User: A tryptophan on a helix of my target, a transposase putative helix-turn-helix domain-containing protein, faces a nanobody binder. How do the two fit together?

Target: MTLKGIRLRIYPNKEQQLKIKLNFSYNWFVWNQMLNMMITRYENNPQATFLNAFALNNLLPTLKSYYHWLKEAEITSLQVTNHDLVEAYKKFFKKTRSITQV

Starting nanobody: EVQLVESGGGLVQAGGSLRLSCAASGSSSRRIFSRWYRQAPGKQRELVASINDFGNTNYVDSVKGRFTISRDNAENTLYLQMNSLKPEDTAVYYCWDLYYGGDLDEYWGQGTQVTVSS

The predicted pose of the binder on its target:
């Protein structure tokens, strides 16, 4: 029961389209950076604790300090990205780390 | 489904150069990273180089300045240019791709042997 279910949405103008496209690119960048970090972290130390979405969100200020343009990203979208990434990584981790994997 | 095939390995004298190729076939609509790993006999596989979707590269310290990873997205081919080769670089080299299309899926090549003689 949200207004998002109504088909009366306006079309974004050229400026709005650019902002939306940039925000997708920012989120894809964060996805790549966080995933690479999680894989590498485990490779370097198999005893490392699993990072949940809260932990990834806490790393966003550090990431923005290296990539200042990420400050333009919509913050809630980056948090959704981190949540979705953690869920995808959990599934991947289980699939590649079976009990008989040696 | 994606298949990775390495080529370009062989025997080379120390100080020489080789260029490894890894051709990907099948779907490649959401490739995230590509990496080269290597494994010497009796040793653990180690990361050599990685390249992400944005062209950012990373290298293990022992190969920095000598190896260059690159990718040709039009030909769907990953490269490793190896210069100033040392006997310590002797290993089977594997390419690795990680894809996202709802799930994360990794693919490994079968490997190509690089042997560096003194």
């Amino acid at each position: 029961m949200t207004l998002k279910g109504i088909r009366l949405r306006i079309y974004p103008n050229k400026e709005q389209q650019l902002k939306i496209k940039l925000n997708f690119s920012y989120n894809w960048f964060v996805w790549n950076q966080m995933l690479n970090m999680m894989i590498t972290r485990y490779e370097n130390n198999p005893q490392a604790t699993f990072l949940n979405a809260f932990a990834l969100n806490n790393l966003l200020p550090t990431l923005k300090s290296y990539y200042h343009w990420l400050k333009e990203a919509e913050i809630t979208s980056l948090q959704v990205t981190n949540h979705d990434l953690v869920e995808a990584y959990k599934k991947f981790f289980k699939k590649t780390r079976s009990i008989t994997q040696v | 489904e994606v298949q990775l095939v390495e080529s370009g390995g062989g025997l080379v004298q120390a100080g020489g150069s080789l260029r490894l190729s890894c051709a990907a076939s099948g779907s490649s609509s959401r490739r995230i990273f590509s990496r080269w790993y290597r494994q010497a006999p009796g040793k653990q596989r180690e990361l050599v180089a990685s390249i992400n979707d944005f062209g950012n590269t990373n290298y293990v310290d022992s190969v920095k300045g000598r190896f260059t990873i690159s990718r040709d997205n039009a030909e769907n081919t990953l490269y490793l240019q190896m210069n100033s080769l040392k006997p310590e670089d002797t290993a089977v080299y594997y390419c690795w791709d990680l894809y996202y299309g709802g799930d994360l899926d990794e693919y490994w090549g079968q490997g190509t042997q690089v042997t560096v003689s003194s």

Model: That tryptophan is W28, numbering sequentially along each chain. Every structure and outcome here is a computed view of the interface, not an experimental measurement.

The binder's R30, I32, D53 and F54 surround target W28. Further along the helix, binder F33 lies against N32, L35 and N36, while binder R35 hydrogen-bonds to N36 and T40 and forms a salt bridge with E43. In CDR3, L98 and L104 cover the target's L35 and F92. Each round is compared with the parent, the best design so far.

User: My colleague thinks R30Y binds more poorly than the starting design. Is that true?

Model: Yes, predicted binding is far weaker. In CDR1, R30 rests against target W28, and with tyrosine there the binder has no reliable placement. A flexible, charged side chain may suit the indole better than a rigid ring does.

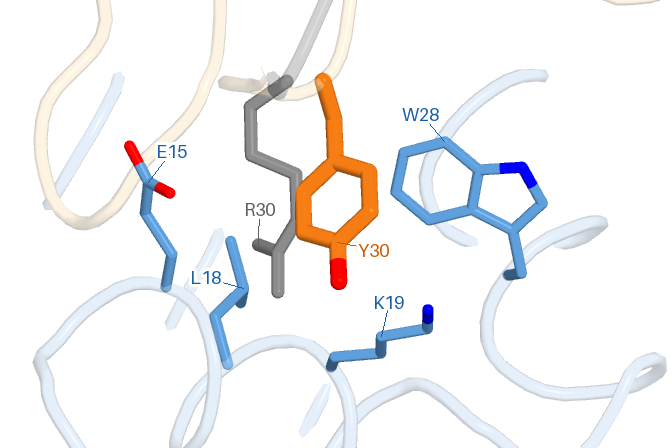
R30Y with target W28, E15, L18 and K19, showing the old side chain in gray, the new in orange and target residues in blue. Throughout, dashed lines are the polar contacts of just the one model drawn; only those that persist from model to model count as bonds in the text.

User: Would F54I strengthen the grip?

Model: No, it greatly weakens the modelled grip. F54 in CDR2 touches the target's W28, F29 and N32, and the variant cannot be placed with confidence. Isoleucine is also hydrophobic, so its shape, branched close to the backbone, may be the difficulty.

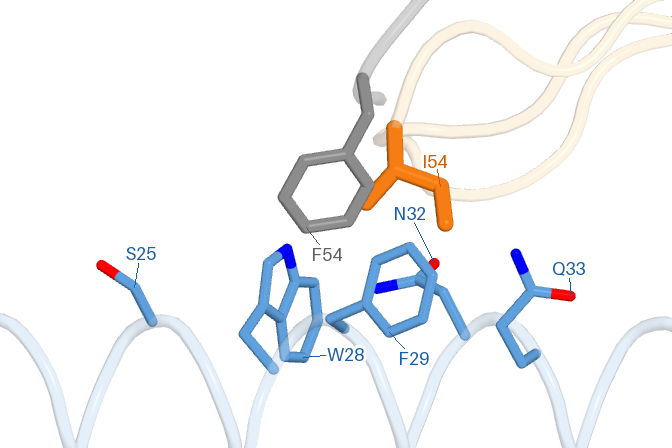
F54I with target W28, F29 and N32.

User: Is N52L predicted to improve on the parent?

Model: Yes, it is a predicted improvement and becomes the parent. N52 in CDR2 only grazes target N32 and Q33, whereas leucine settles against N32 and N36, probably filling the space better. Elsewhere, binder F33 gains target I39 and binder E106 forms a salt bridge with R97, while binder F54 leaves N32.

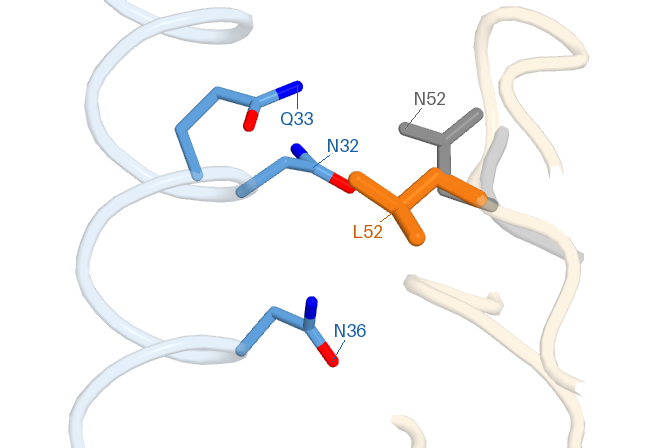
N52L with target N32, Q33 and N36.

User: What happens to binding with L52A/E106V?

Model: It is predicted to get much weaker, and no dependable complex emerges. Alanine shortens the side chain that meets target N32 and N36. In CDR3, E106 touches target F92 and T96 and pairs with R97, a charge pairing valine cannot make. Either substitution could be responsible.

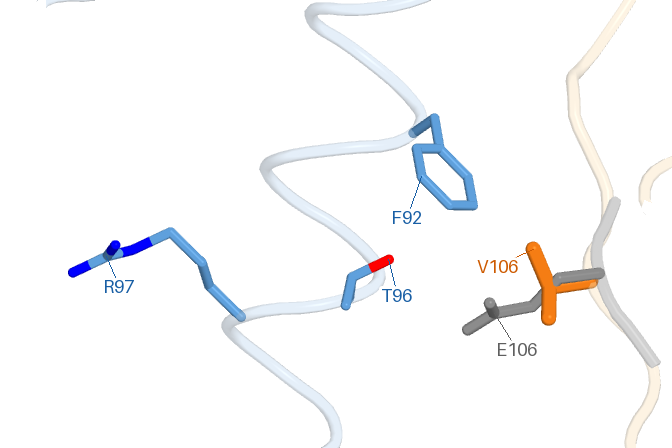
E106V with target F92, T96 and R97.

User: My colleague expects F33R to bind worse than the parent. Does it?

Model: Yes, far worse in the prediction. F33 in CDR1 lies against target L35, N36 and I39. Arginine keeps I39 and hydrogen-bonds to N36 but gives up L35. Binder R35 also loses its hydrogen bonds to N36 and T40, as does framework Y37 to target E43. Although binder F54 and L104 gain some packing, the new arginine seems to disrupt the neighbouring polar network.

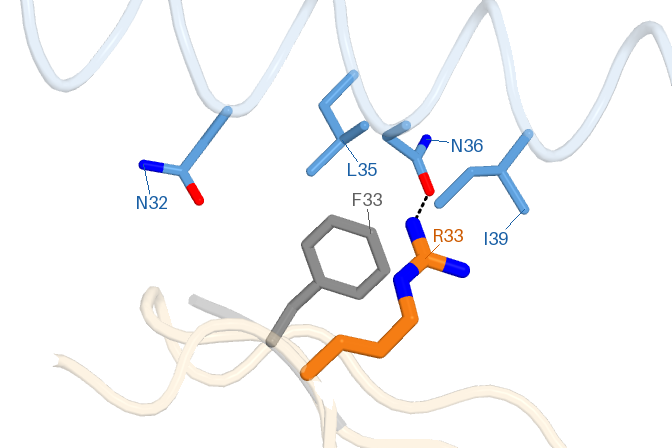
F33R with target N32, L35, N36 and I39.

User: Would R35K/D103P tighten the hold?

Model: No, the computed hold is far weaker, with no trustworthy pose. Lysine keeps the charge of R35 in CDR1 but lacks the broad guanidinium group, which can link target N36, T40 and E43. Proline removes the CDR3 salt bridge to target K91 and restricts the backbone. Their effects cannot be separated.

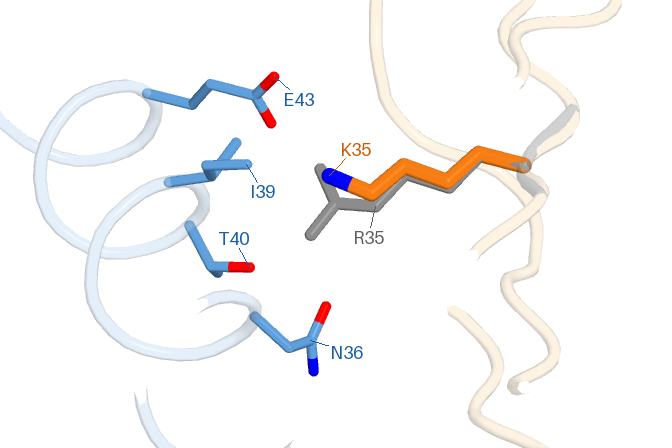
R35K laid onto the parent's pose, with target N36, T40 and E43.

User: Is L52T/E106P an improvement?

Model: No, it is a large predicted step backward, leaving the binding arrangement uncertain. Threonine has less reach than leucine toward target N32 and N36, and proline cannot pair with target R97. The same positions change in L52A/E106V, so it remains unclear which matters more.

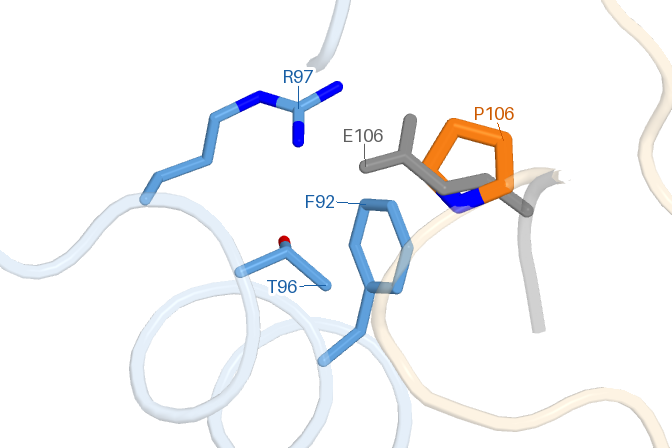
E106P laid onto the parent's pose, with target F92, T96 and R97.

User: What if we go with L98S?

Model: Expected binding drops sharply. L98 in CDR3 spans target L35 and F92, and the serine variant finds no convincing fit. This single substitution suggests that the greasy patch needs more hydrocarbon than a small polar side chain offers.

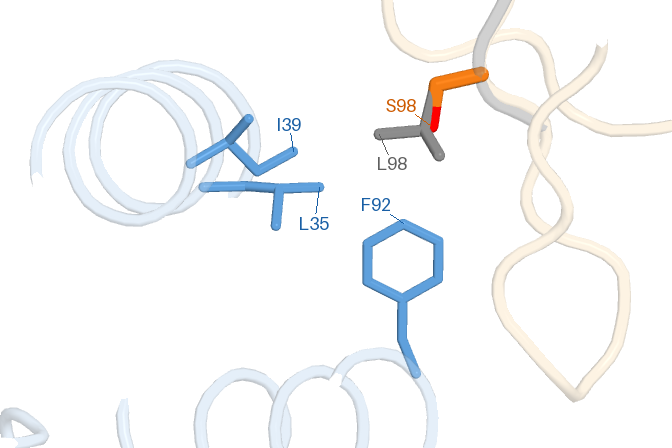
L98S laid onto the parent's pose, with target L35, I39 and F92.

User: Is L98K/D103G a poorer binder, as my colleague suspects?

Model: Yes, it is predicted to be much poorer, and its position on the target is unresolved. Lysine would bring a charge to target L35 and F92, plausibly a costly mismatch. Glycine also removes the salt bridge to target K91 and may loosen CDR3, so lysine cannot take all the blame.

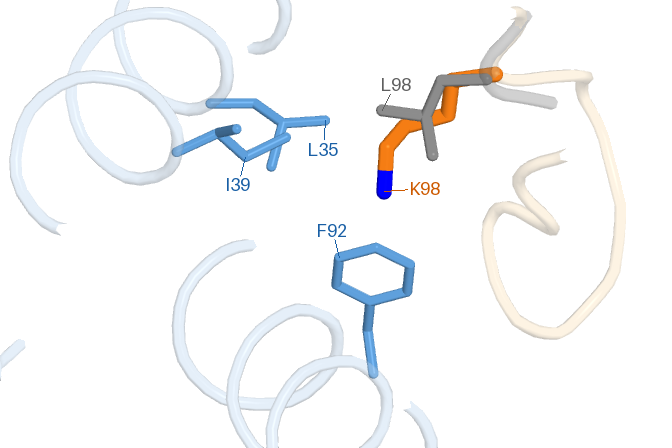
L98K laid onto the parent's pose, with target L35, I39 and F92.

User: Would Y100W/E106D strengthen binding?

Model: No, modelled binding stays roughly where it is, so the parent still carries only N52L. In CDR3, tryptophan keeps tyrosine's contacts with target W28 and W31 and adds A88. The shorter aspartate retains target F92 but loses T96 and the R97 salt bridge. A gain may offset a loss, or both may matter little.

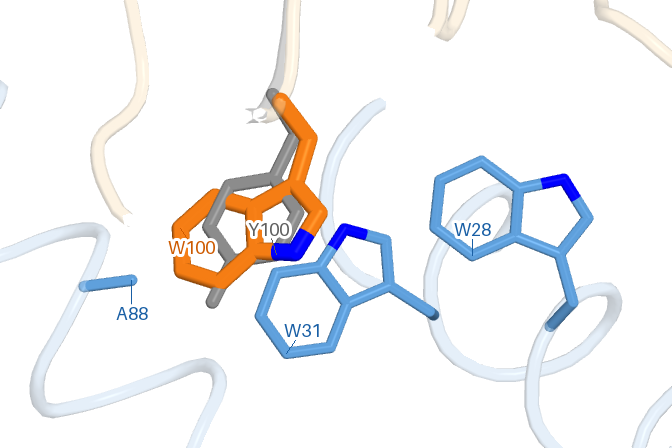
Y100W with target W28, W31 and A88.

User: Does L98F/L104D come out ahead of the parent?

Model: No, it falls far behind in the prediction, without a credible pose. Both CDR3 leucines touch target L35 and F92, and L104 also meets A88 and makes a backbone hydrogen bond to K95. Aspartate would put a charge on that nonpolar surface, while phenylalanine may crowd it. Neither is tried alone.

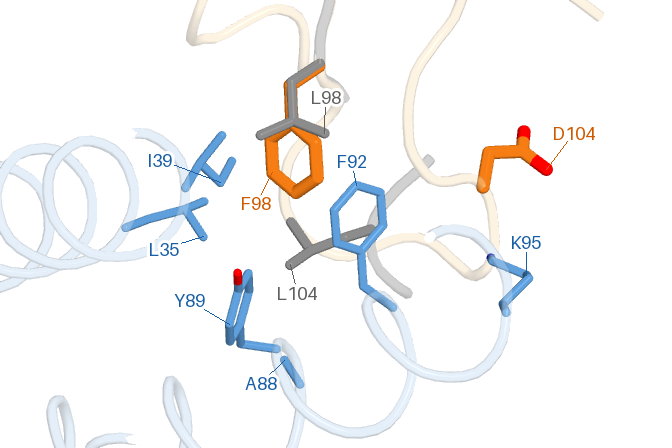
L98F/L104D laid onto the parent's pose, with target L35, A88, F92 and K95.

User: What does R30Q/R35P do to binding?

Model: Predicted binding becomes far weaker, and the complex is poorly defined. Glutamine removes the positive charge beside target W28. Proline cannot reproduce arginine's bonds to target N36, T40 and E43, and may distort the binder's strand. Either CDR1 change could account for the result.

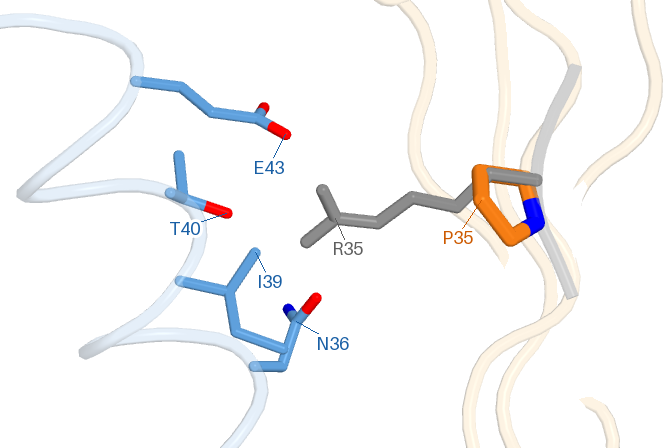
R35P laid onto the parent's pose, with target N36, T40 and E43.

User: My colleague thinks I32V/L98I binds more weakly. Do you agree?

Model: No, it is predicted to bind more strongly and becomes the parent. V32 in CDR1 keeps target W28, N32 and L35, and I98 keeps L35 and F92. Nearby, binder D53 gains a backbone hydrogen bond to N32, and binder W96 replaces F33 against target I39. The altered shapes may let the surfaces settle better, though neither substitution can be credited separately.

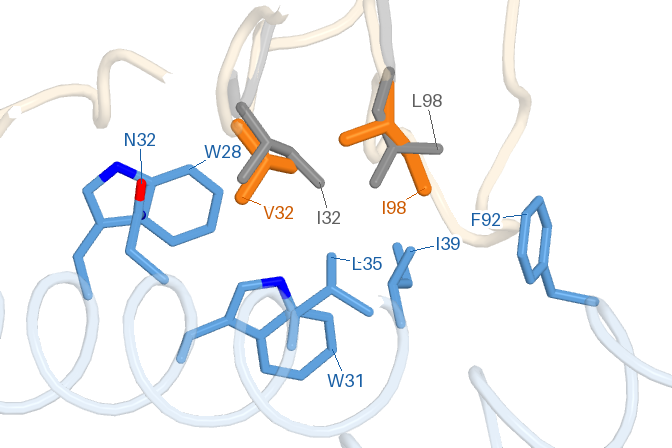
I32V/L98I with target W28, N32, L35, I39 and F92.

User: Would L52Y give a firmer grip?

Model: No, the expected grip is much weaker. L52 fits against target N32, Q33 and N36. Tyrosine touches and hydrogen-bonds to N36 but loses the others, and binder D53 loses its backbone bond to N32. The ring may be too bulky for a space that suits leucine.

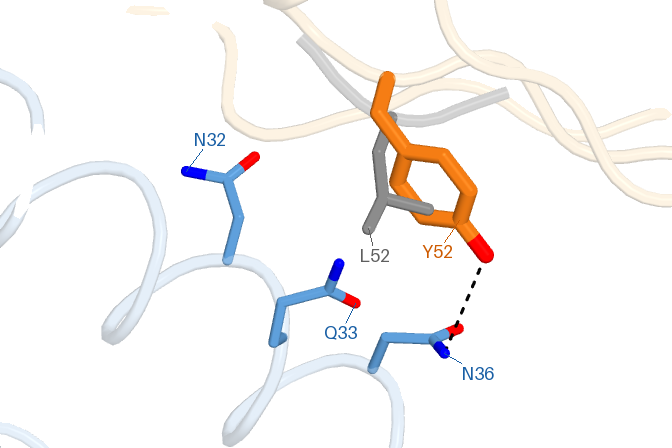
L52Y with target N32, Q33 and N36.

User: Is F54L/N56I predicted to be better than the parent?

Model: Yes, it is a computed improvement, and both CDR2 substitutions carry forward. L54 keeps target F29 and trades W28 for W69. I56 replaces a hydrogen bond to target Y67 with packing against F29 and Y67. Binder D53 loses its hydrogen bond to W28 but now nestles against F29 and N32.

The pair probably gives this aromatic patch better hydrophobic cover. Given the earlier F54I result, leucine's shape, its partner I56 or the changed parent could make the difference.

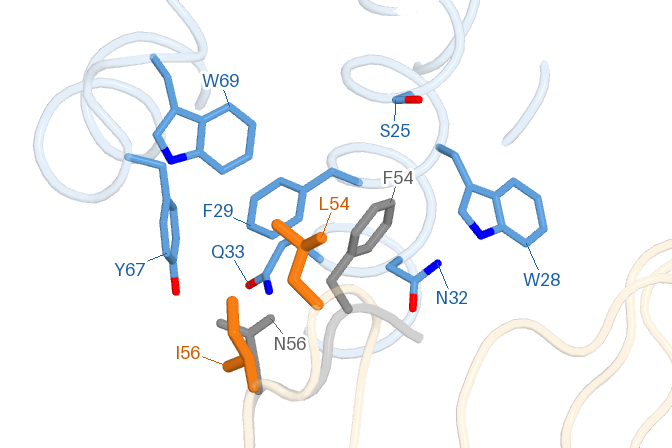
F54L/N56I with target W28, F29, Y67 and W69.

User: What happens with Y100N?

Model: Binding is predicted to weaken, so the parent stays. Asparagine still touches target W31, as tyrosine does, but binder R30 loses W28 and binder V32 loses W31 and N32. A large ring here may help seat CDR1, which would fit the tolerance of tryptophan in Y100W/E106D.

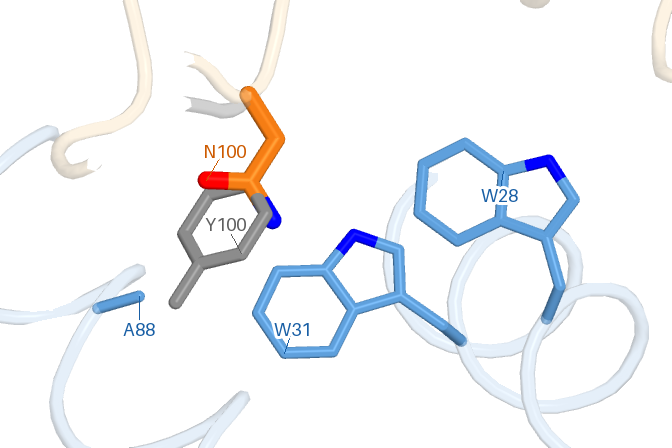
Y100N with target W28, W31 and A88.

User: Which design is best overall, and what does this target want?

Model: The best carries I32V/N52L/F54L/N56I/L98I. It is predicted to bind far better than the start, with a confidently modelled interface.

Final nanobody: EVQLVESGGGLVQAGGSLRLSCAASGSSSRRVFSRWYRQAPGKQRELVASILDLGITNYVDSVKGRFTISRDNAENTLYLQMNSLKPEDTAVYYCWDIYYGGDLDEYWGQGTQVTVSS

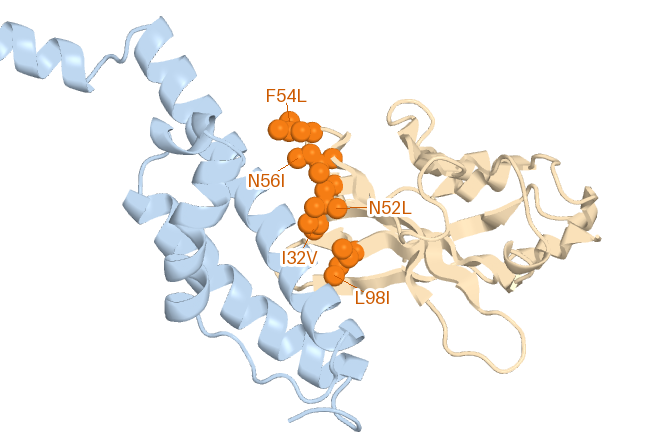
The final complex, with the target pale blue, the binder pale orange and side chains that differ from the start as orange spheres.

The predictions favor medium-sized aliphatic side chains around a preserved polar network. On the binder, that means isoleucine or leucine at 98 and leucine at 104 over target L35 and F92, with V32 also meeting L35. In CDR2, they favor leucine at 52 against target Q33 and N36, and the L54/I56 pair against F29, Y67 and W69.

They also favor keeping binder R30 beside target W28, F33 against L35 and N36, and an aromatic residue at 100 beside W31. Binder R35 and Y37 supply the network with target N36, T40 and E43, while acidic D105 and E106 pair with K95 and R97, although no round isolates their contributions.

The substitutions to avoid, by these predictions, put polar or charged side chains on the hydrophobic patch, arginine at 33, tyrosine at 30 or 52, asparagine at 100, or isoleucine alone at 54. A new hydrogen bond to target N36 is not expected to help when it comes at the expense of the surrounding contacts.